A tryptophan on a loop, with a tyrosine and an arginine close by, marked one end of a histidine-rich site on a putative metal-dependent hydrolase from bacteria. A three-helix minibinder of 63 residues was modelled against that site. Every structure and every effect on binding described here was predicted by computer, and none was measured.

Target sequence: MADDLRYPTGRFVPPSSWTDAATAESRAAIAALPAALRRAVDGLDDRQLDTPYRDDGWTVRQVVHHVLDSHVNAYCRFKLAMTEDEPTIKPYQEARWAELPDGRTGSVEPSLDALEGLHVRWCRFLDGMSTSDWDRGFHHPEHGELIPLGRTIAMYAWHGRHHVGHITALRDREGWK

Starting binder: SLYDELREILEEYKDDPDALEEALEAFKEKVDDENPDGGPDSQLLTIFIIDAMVRALRLRAAR

Structure prediction before any mutation:
């Protein structure tokens, strides 16, 4: 019950390997995400947007802005990994970003628009990667193991479905058309 | 930090794969509880936890 509300599409299961077919599947999910997110919030008014997807969870509004914020960071991390030798990324405090005024109260339309443009550029970038490029990656500053781009793309494919699921499951529970 | 806790678990149970797997399962639940919205940086930690569980299973199988 409560666990289902947090993980409407199931928990992320990191792949142990990434074939060209698997990365293409993840790439297709990345391409589809902005339209799916826009459709998930279509027709919601401010009261509905400011409804938490679960008790003590982010509001729908915060989820939309978080997806943009997190995918801007993802875009940068992919480019760093392709242009530097195993770079160290700067992590960010997702919950604190979500509580900033632009995420807490801002209109969703600028984030939905920005996400569409970002994902077009991100997908064009991904299409230029060779098979061996998926073994490139980055490090978290507190952990020495490399995080390969092949796992990273699968994680962000899941992440988009995950947050769209927060919104669509809420709409279903509330009977919002 | 949660990364410090992971390192402590790995060190404490490095010679006991069964205890390591149990500790990692409990730790994963803690990480999920502390990151209930499932944001991407908490999922980086999930990658490391699952990699450690796989290593523990391989060590157990080699015994």

The binder's third helix lay along target F12, M155, W158 and I147. The loop preceding it reached the tryptophan, target W58, while the first helix met the target loop bearing H140, E142 and H143. All mutations were in the binder, and each mutant was built from and compared with the best design so far, the incumbent.

The first mutant, E29Q with D37S, scored far below the starting design in silico. Binder E29 had only grazed target R11, but loop residue D37 had formed a salt bridge with target R54, hydrogen-bonded to Y53 and rested against W58. Serine is short and uncharged, so it probably could not fill that role. The mutant could not be placed reliably on the target, leaving this an inference.

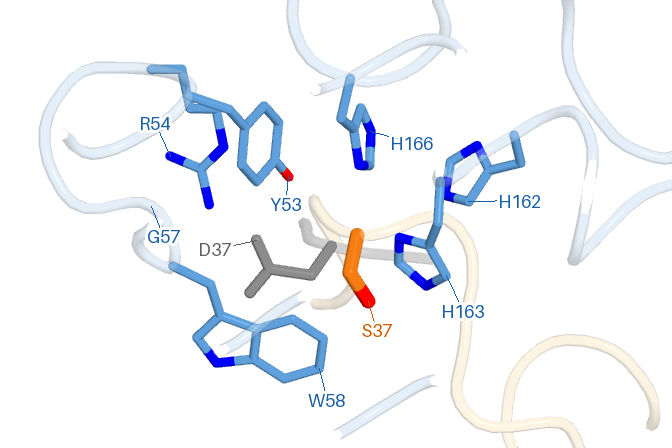
D37S, laid onto the earlier pose near target Y53, R54 and W58, with the old side chain gray, the new one orange and target residues blue. Each close-up shows one of several predicted models, with close polar atoms joined by dashes; the text follows the consensus of the predictions, so the two can differ.

F48M with R55H brought a large predicted loss. In the third helix, binder F48 had lain against target H143, E145 and I147, and R55 had paired with E145. The mutations traded a rigid ring for a flexible chain and a dependable positive charge for a mostly neutral one. Either could have mattered, and no trustworthy pose emerged.

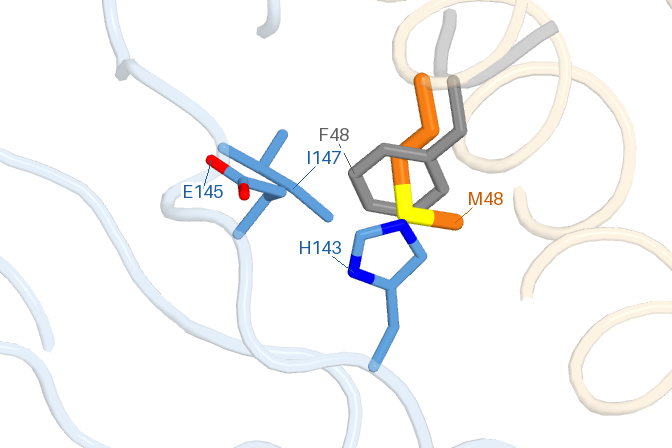
F48M beside target H143, E145 and I147.

R7K with D37E outperformed the incumbent in silico. K7, in the first helix, kept the arginine's hydrogen bond to the backbone of target E142. E37 retained the aspartate's contacts with target Y53, R54 and W58, along with a backbone hydrogen bond to H162. Glutamate's extra methylene may have allowed a more comfortable reach, but the unchanged contacts did not explain the gain. Both mutations were carried forward.

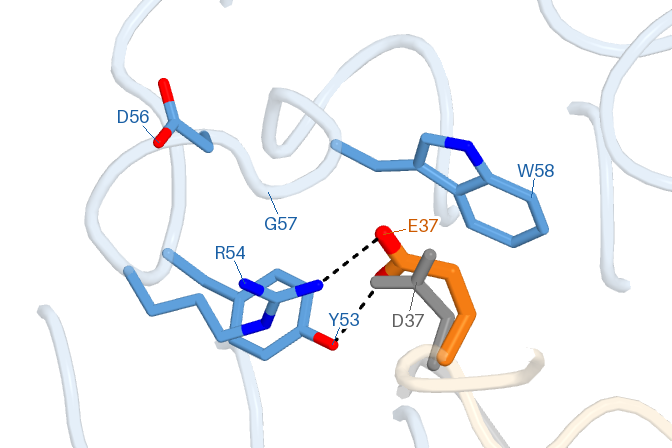
D37E among target Y53, R54 and W58.

D41Q with L44I, both in the third helix, was computed to be favorable. Binder D41 had formed a salt bridge with target R77 while sitting near the like charge of E94. Neutral Q41 hydrogen-bonded to R77 and nestled against P91, Y92 and E94, plausibly relieving the repulsion. I44 kept the leucine's contacts with target I147 and M155 and added H140, although binder Q43 slipped off F12. The pair joined the incumbent, their separate contributions unknown.

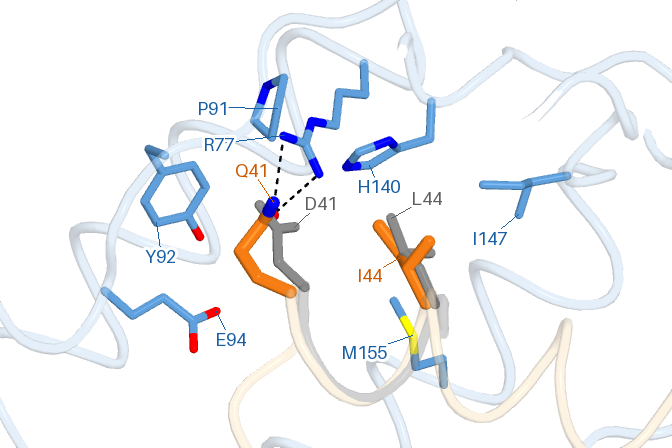
D41Q and L44I with target R77, Y92, E94, H140, I147 and M155.

E37D with F48L was expected to hurt badly. The restored aspartate made the same contacts as the glutamate. L48 still touched target H143 and E145 but no longer reached I147, and binder I44 lost H140 and M155. The smaller side chain seemed to loosen this hydrophobic cluster, though the reversion at 37 may have shared the cost.

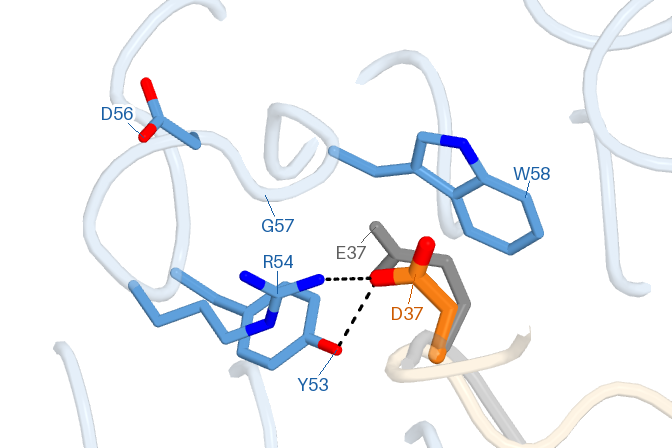
E37D near target Y53, R54 and W58.

Y3N with E37D also fell far below the incumbent in the predictions. Binder Y3 had spread its ring across target H140, E142 and H143. Asparagine gained hydrogen bonds to the latter two but gave up H140, while the contacts at 37 were unchanged. Small polar contacts were perhaps a poor exchange for a broad aromatic surface.

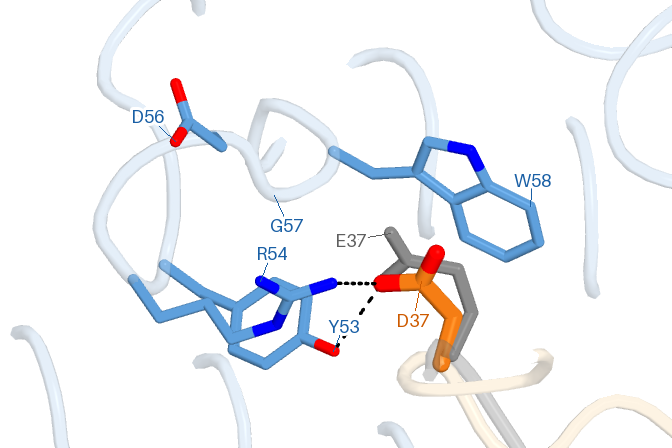
E37D facing the target loop of Y53, R54 and W58.

For Q43R with F48M, the predicted loss was large. Binder Q43 had leaned on target M155 and W158, a largely nonpolar surface that might accommodate a long, charged arginine poorly. Methionine again removed the ring at 48. With no dependable pose, neither explanation could be checked.

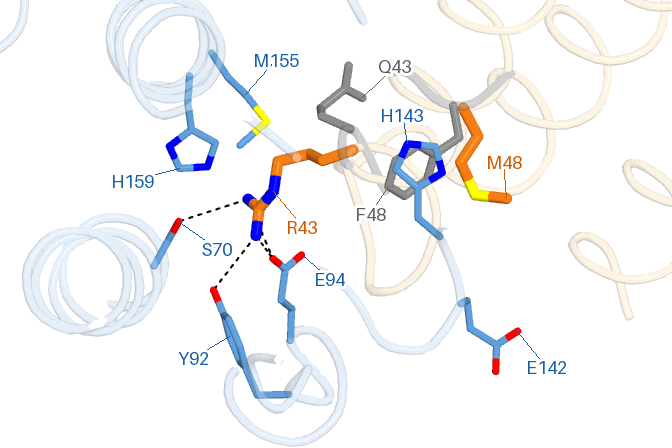
Q43R and F48M with target residues including E94, H143, M155 and H159.

Y3D with L6Y, both in the first helix, underperformed severely in silico. D3 hydrogen-bonded to target H143 but lost H140 and brought a negative charge close to E142. Y6 pressed against H143, which the leucine had scarcely reached. A ring at 6 apparently did not make up for losing the one at 3.

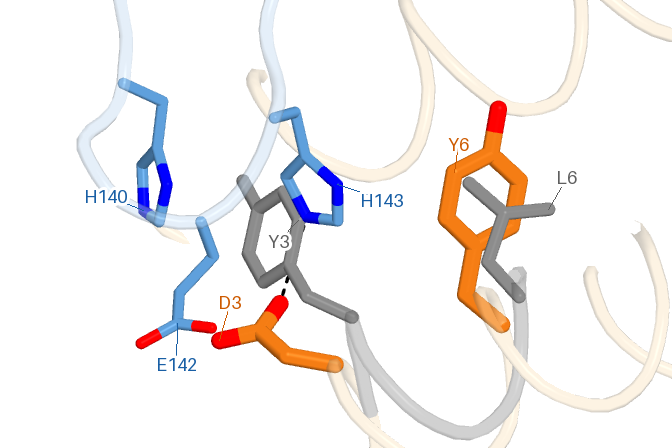
Y3D and L6Y beside target H140, E142 and H143.

D4F with F48Y was computed to be strongly unfavorable. F4 removed a like-charge encounter with target E142 but found no lasting contact. Y48 retained all three of the phenylalanine's partners and added a hydrogen bond to the backbone of target E145. The contacts did not account for the result, although an exposed phenyl group or a crowded hydroxyl could each carry a cost.

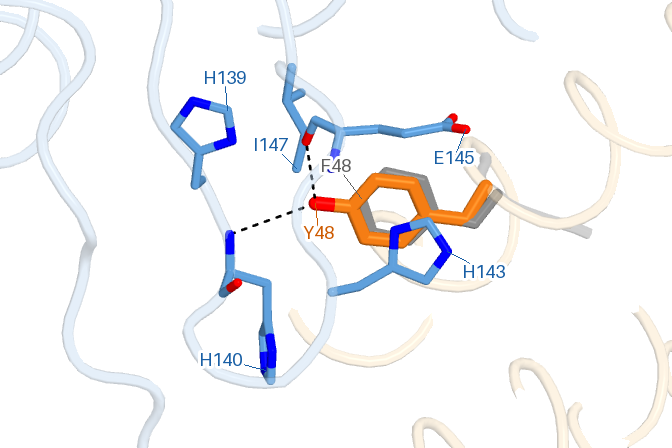
F48Y among target H140, H143, E145 and I147.

S1K with E29W produced a large predicted loss. Binder S1 had brushed target E142, and the lysine made no stable contact. W29, in the second helix, settled against target R11, and binder D32 added packing on Y7 and R11, but I47 lost F12. These mixed changes offered no clear cause for so steep a drop.

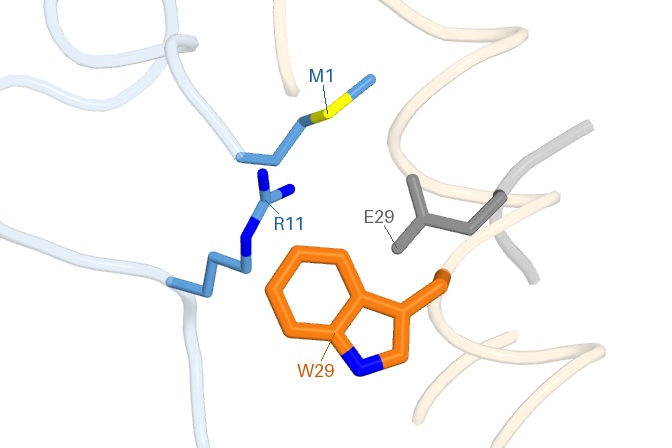
E29W near target M1 and R11.

G38L with Q41I scored far below the incumbent in silico and yielded no reliable pose. Binder G38 sat in the loop, just within reach of target Y7, W158, H159 and H162, where a leucine may have lacked room or disturbed the turn. The isoleucine side chain could not have reproduced the hydrogen bond from Q41 to target R77.

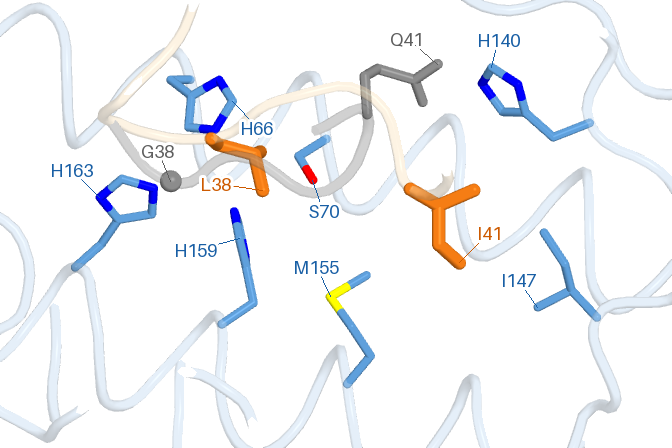
G38L and Q41I with target residues including H66, S70, M155 and H159.

K30R with E37D was expected to hurt. Neither residue at 30, in the second helix, held a contact with the target. D37 kept the glutamate's partners, while binder I44 lost target H140. Because the other mutation was conservative and away from the interface, this comparison suggested a preference for glutamate at 37, without isolating it.

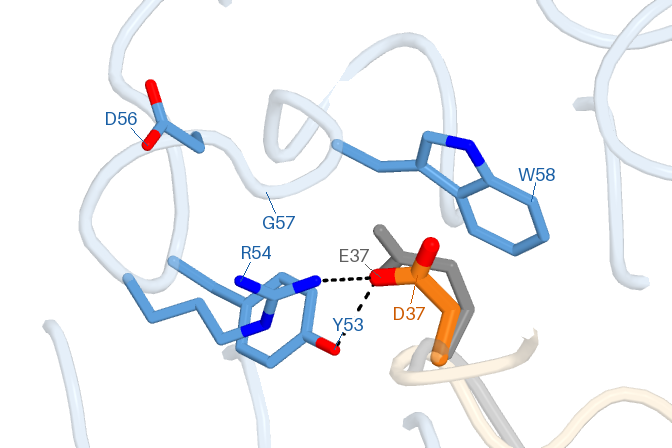
E37D alongside target Y53, R54 and W58.

K28F with I44V led to a large predicted loss and an uncertain pose. Phenylalanine removed a positive charge near target R11, which might have seemed useful. Valine, however, is one carbon smaller than the isoleucine that had contacted target H140, I147 and M155. Underfilling that space was one possible cause, and the new hydrophobic group on the second helix was another.

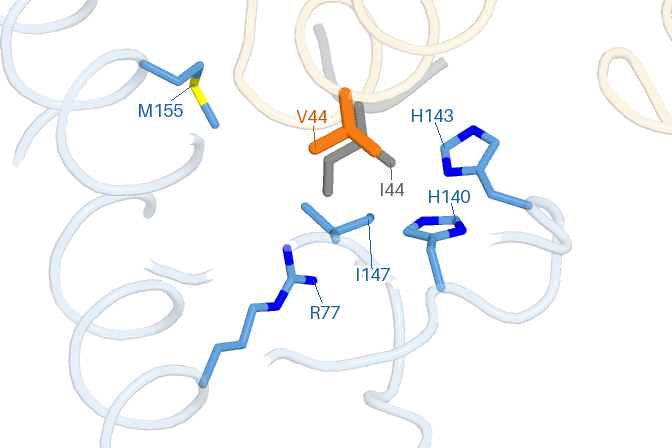
I44V near target H140, I147 and M155.

T46G with I50H, both in the third helix, gave a predicted gain. Position 46 made no persistent target contact before or after. H50 lay against target P14 as the isoleucine had, and binder I44 lost H140. A flat imidazole can stack on a proline ring, but glycine usually destabilizes a helix, and the contacts left the improvement unexplained. This mutant became the incumbent.

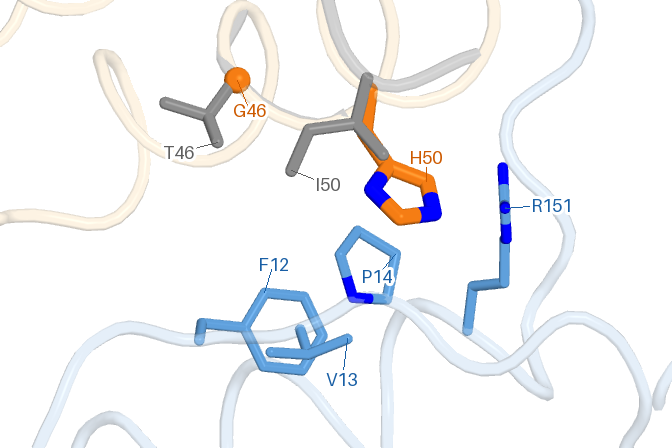
T46G and I50H with target F12, V13, P14 and R151.

S42A with M53F was computed to be about neutral. Neither of these third-helix positions engaged the target, before or after. Binder I44 regained target H140 and R55 lost its salt bridge to E145, so either those shifts cancelled or neither counted for much. The incumbent stayed.

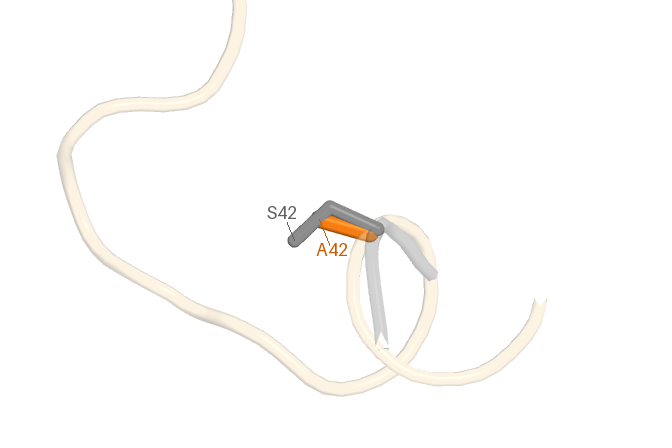
S42A, with no target residue close enough to be drawn.

E37D with Q43L underperformed in silico. L43 kept the glutamine's contacts with target M155 and W158 and added F12 and H159, as might suit a nonpolar side chain there. D37 again retained the glutamate's partners. The extra packing did not explain a loss, and the shortened acid may have masked any benefit from the leucine.

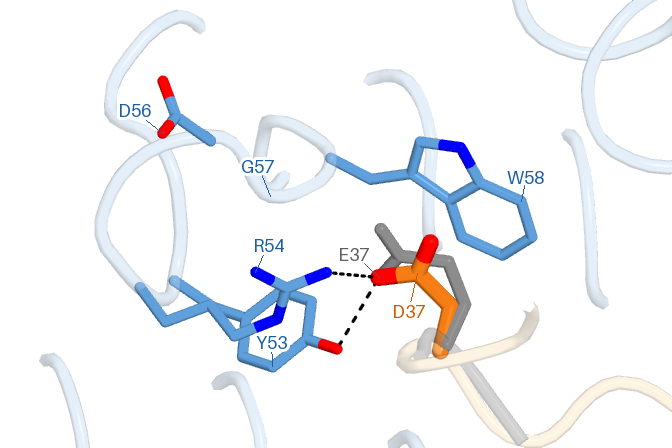
E37D next to target Y53, R54 and W58.

L6Y with K7I was expected to hurt considerably. Binder L6 had just reached target H143, whereas this time Y6 only skimmed E145. I7 lost the lysine's hydrogen bond to the backbone of target E142, and binder R55 lost its salt bridge. The first helix had probably given up a useful polar anchor for little in return.

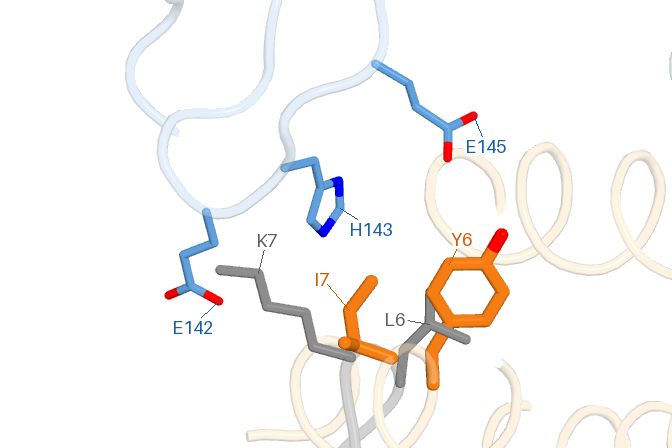
L6Y and K7I beside target E142, H143 and E145.

S1H with F48E was computed to be highly unfavorable. Histidine lost the hydrogen bond that binder S1 made to target E142 in this incumbent. E48 hydrogen-bonded to the backbone of target E145 but abandoned H143 and I147, and binder K7 also released E142. A carboxylate seemed ill suited to a spot bordered by an isoleucine and another acid.

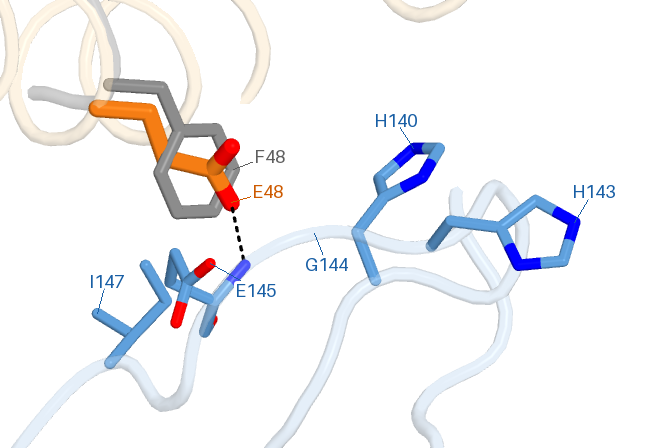
F48E near target H143, G144, E145 and I147.

E37V with G39N scored far below the incumbent in silico. V37 retained contact with target W58 and the backbone hydrogen bond to H162, but lost both Y53 and the salt bridge to R54. N39 packed against target W58, H66 and E94 and hydrogen-bonded to E94, where glycine had made only glancing contacts. Those additions apparently could not replace the acid, and may themselves have strained the loop.

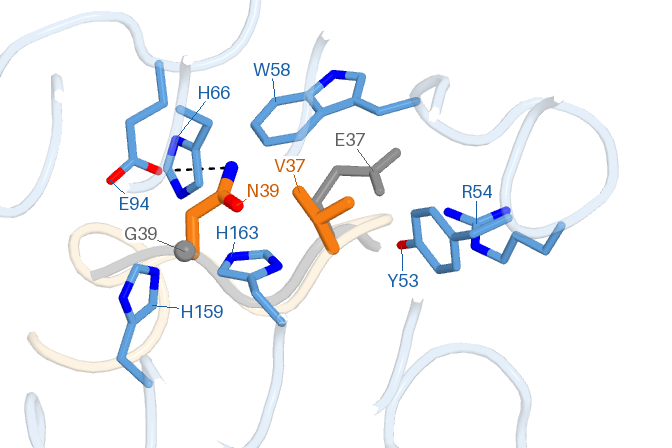
E37V and G39N among target Y53, R54, W58, H66 and E94.

The best design overall was therefore the T46G and I50H mutant, which also carried R7K, D37E, D41Q and L44I. It scored far above the start in silico and had a confidently predicted interface.

Final binder: SLYDELKEILEEYKDDPDALEEALEAFKEKVDDENPEGGPQSQILGIFIHDAMVRALRLRAAR

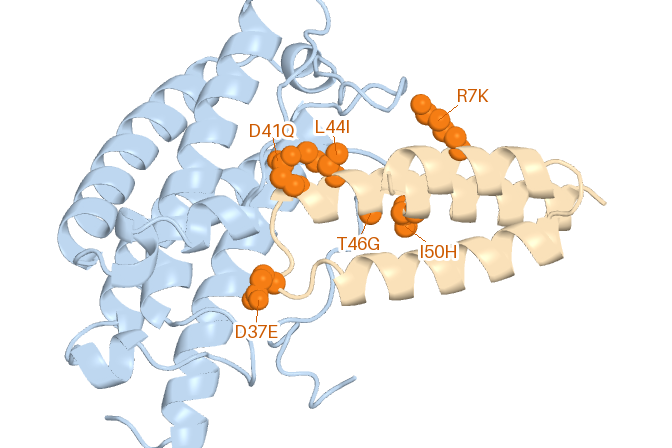
The final complex, with the target pale blue, the binder pale orange and side chains that differ from the start as orange spheres.

Since mutations always came in pairs, the preferences at single positions remained inferences. The predictions favored an acid at binder position 37, preferably glutamate, facing target Y53, R54 and W58, with the glycines at 38 and 39 left in place. They favored neutral, polar glutamine at 41 between target R77 and E94, isoleucine at 44 against I147 and M155, and phenylalanine at 48 across H143, E145 and I147. In the first helix, the preferred designs had tyrosine at 3 on the target's histidine loop and a basic hydrogen-bond donor at 7 for the backbone of E142. Histidine at 50 was compatible with target P14.

The predictions argued against removing the acid at 37, shrinking the side chain at 44, or replacing the rings at 3 and 48, even with tyrosine at 48. Bulky additions at the rim brought no predicted benefit in the pairs tried, and extra contacts alone were a poor guide to what the predictions favored.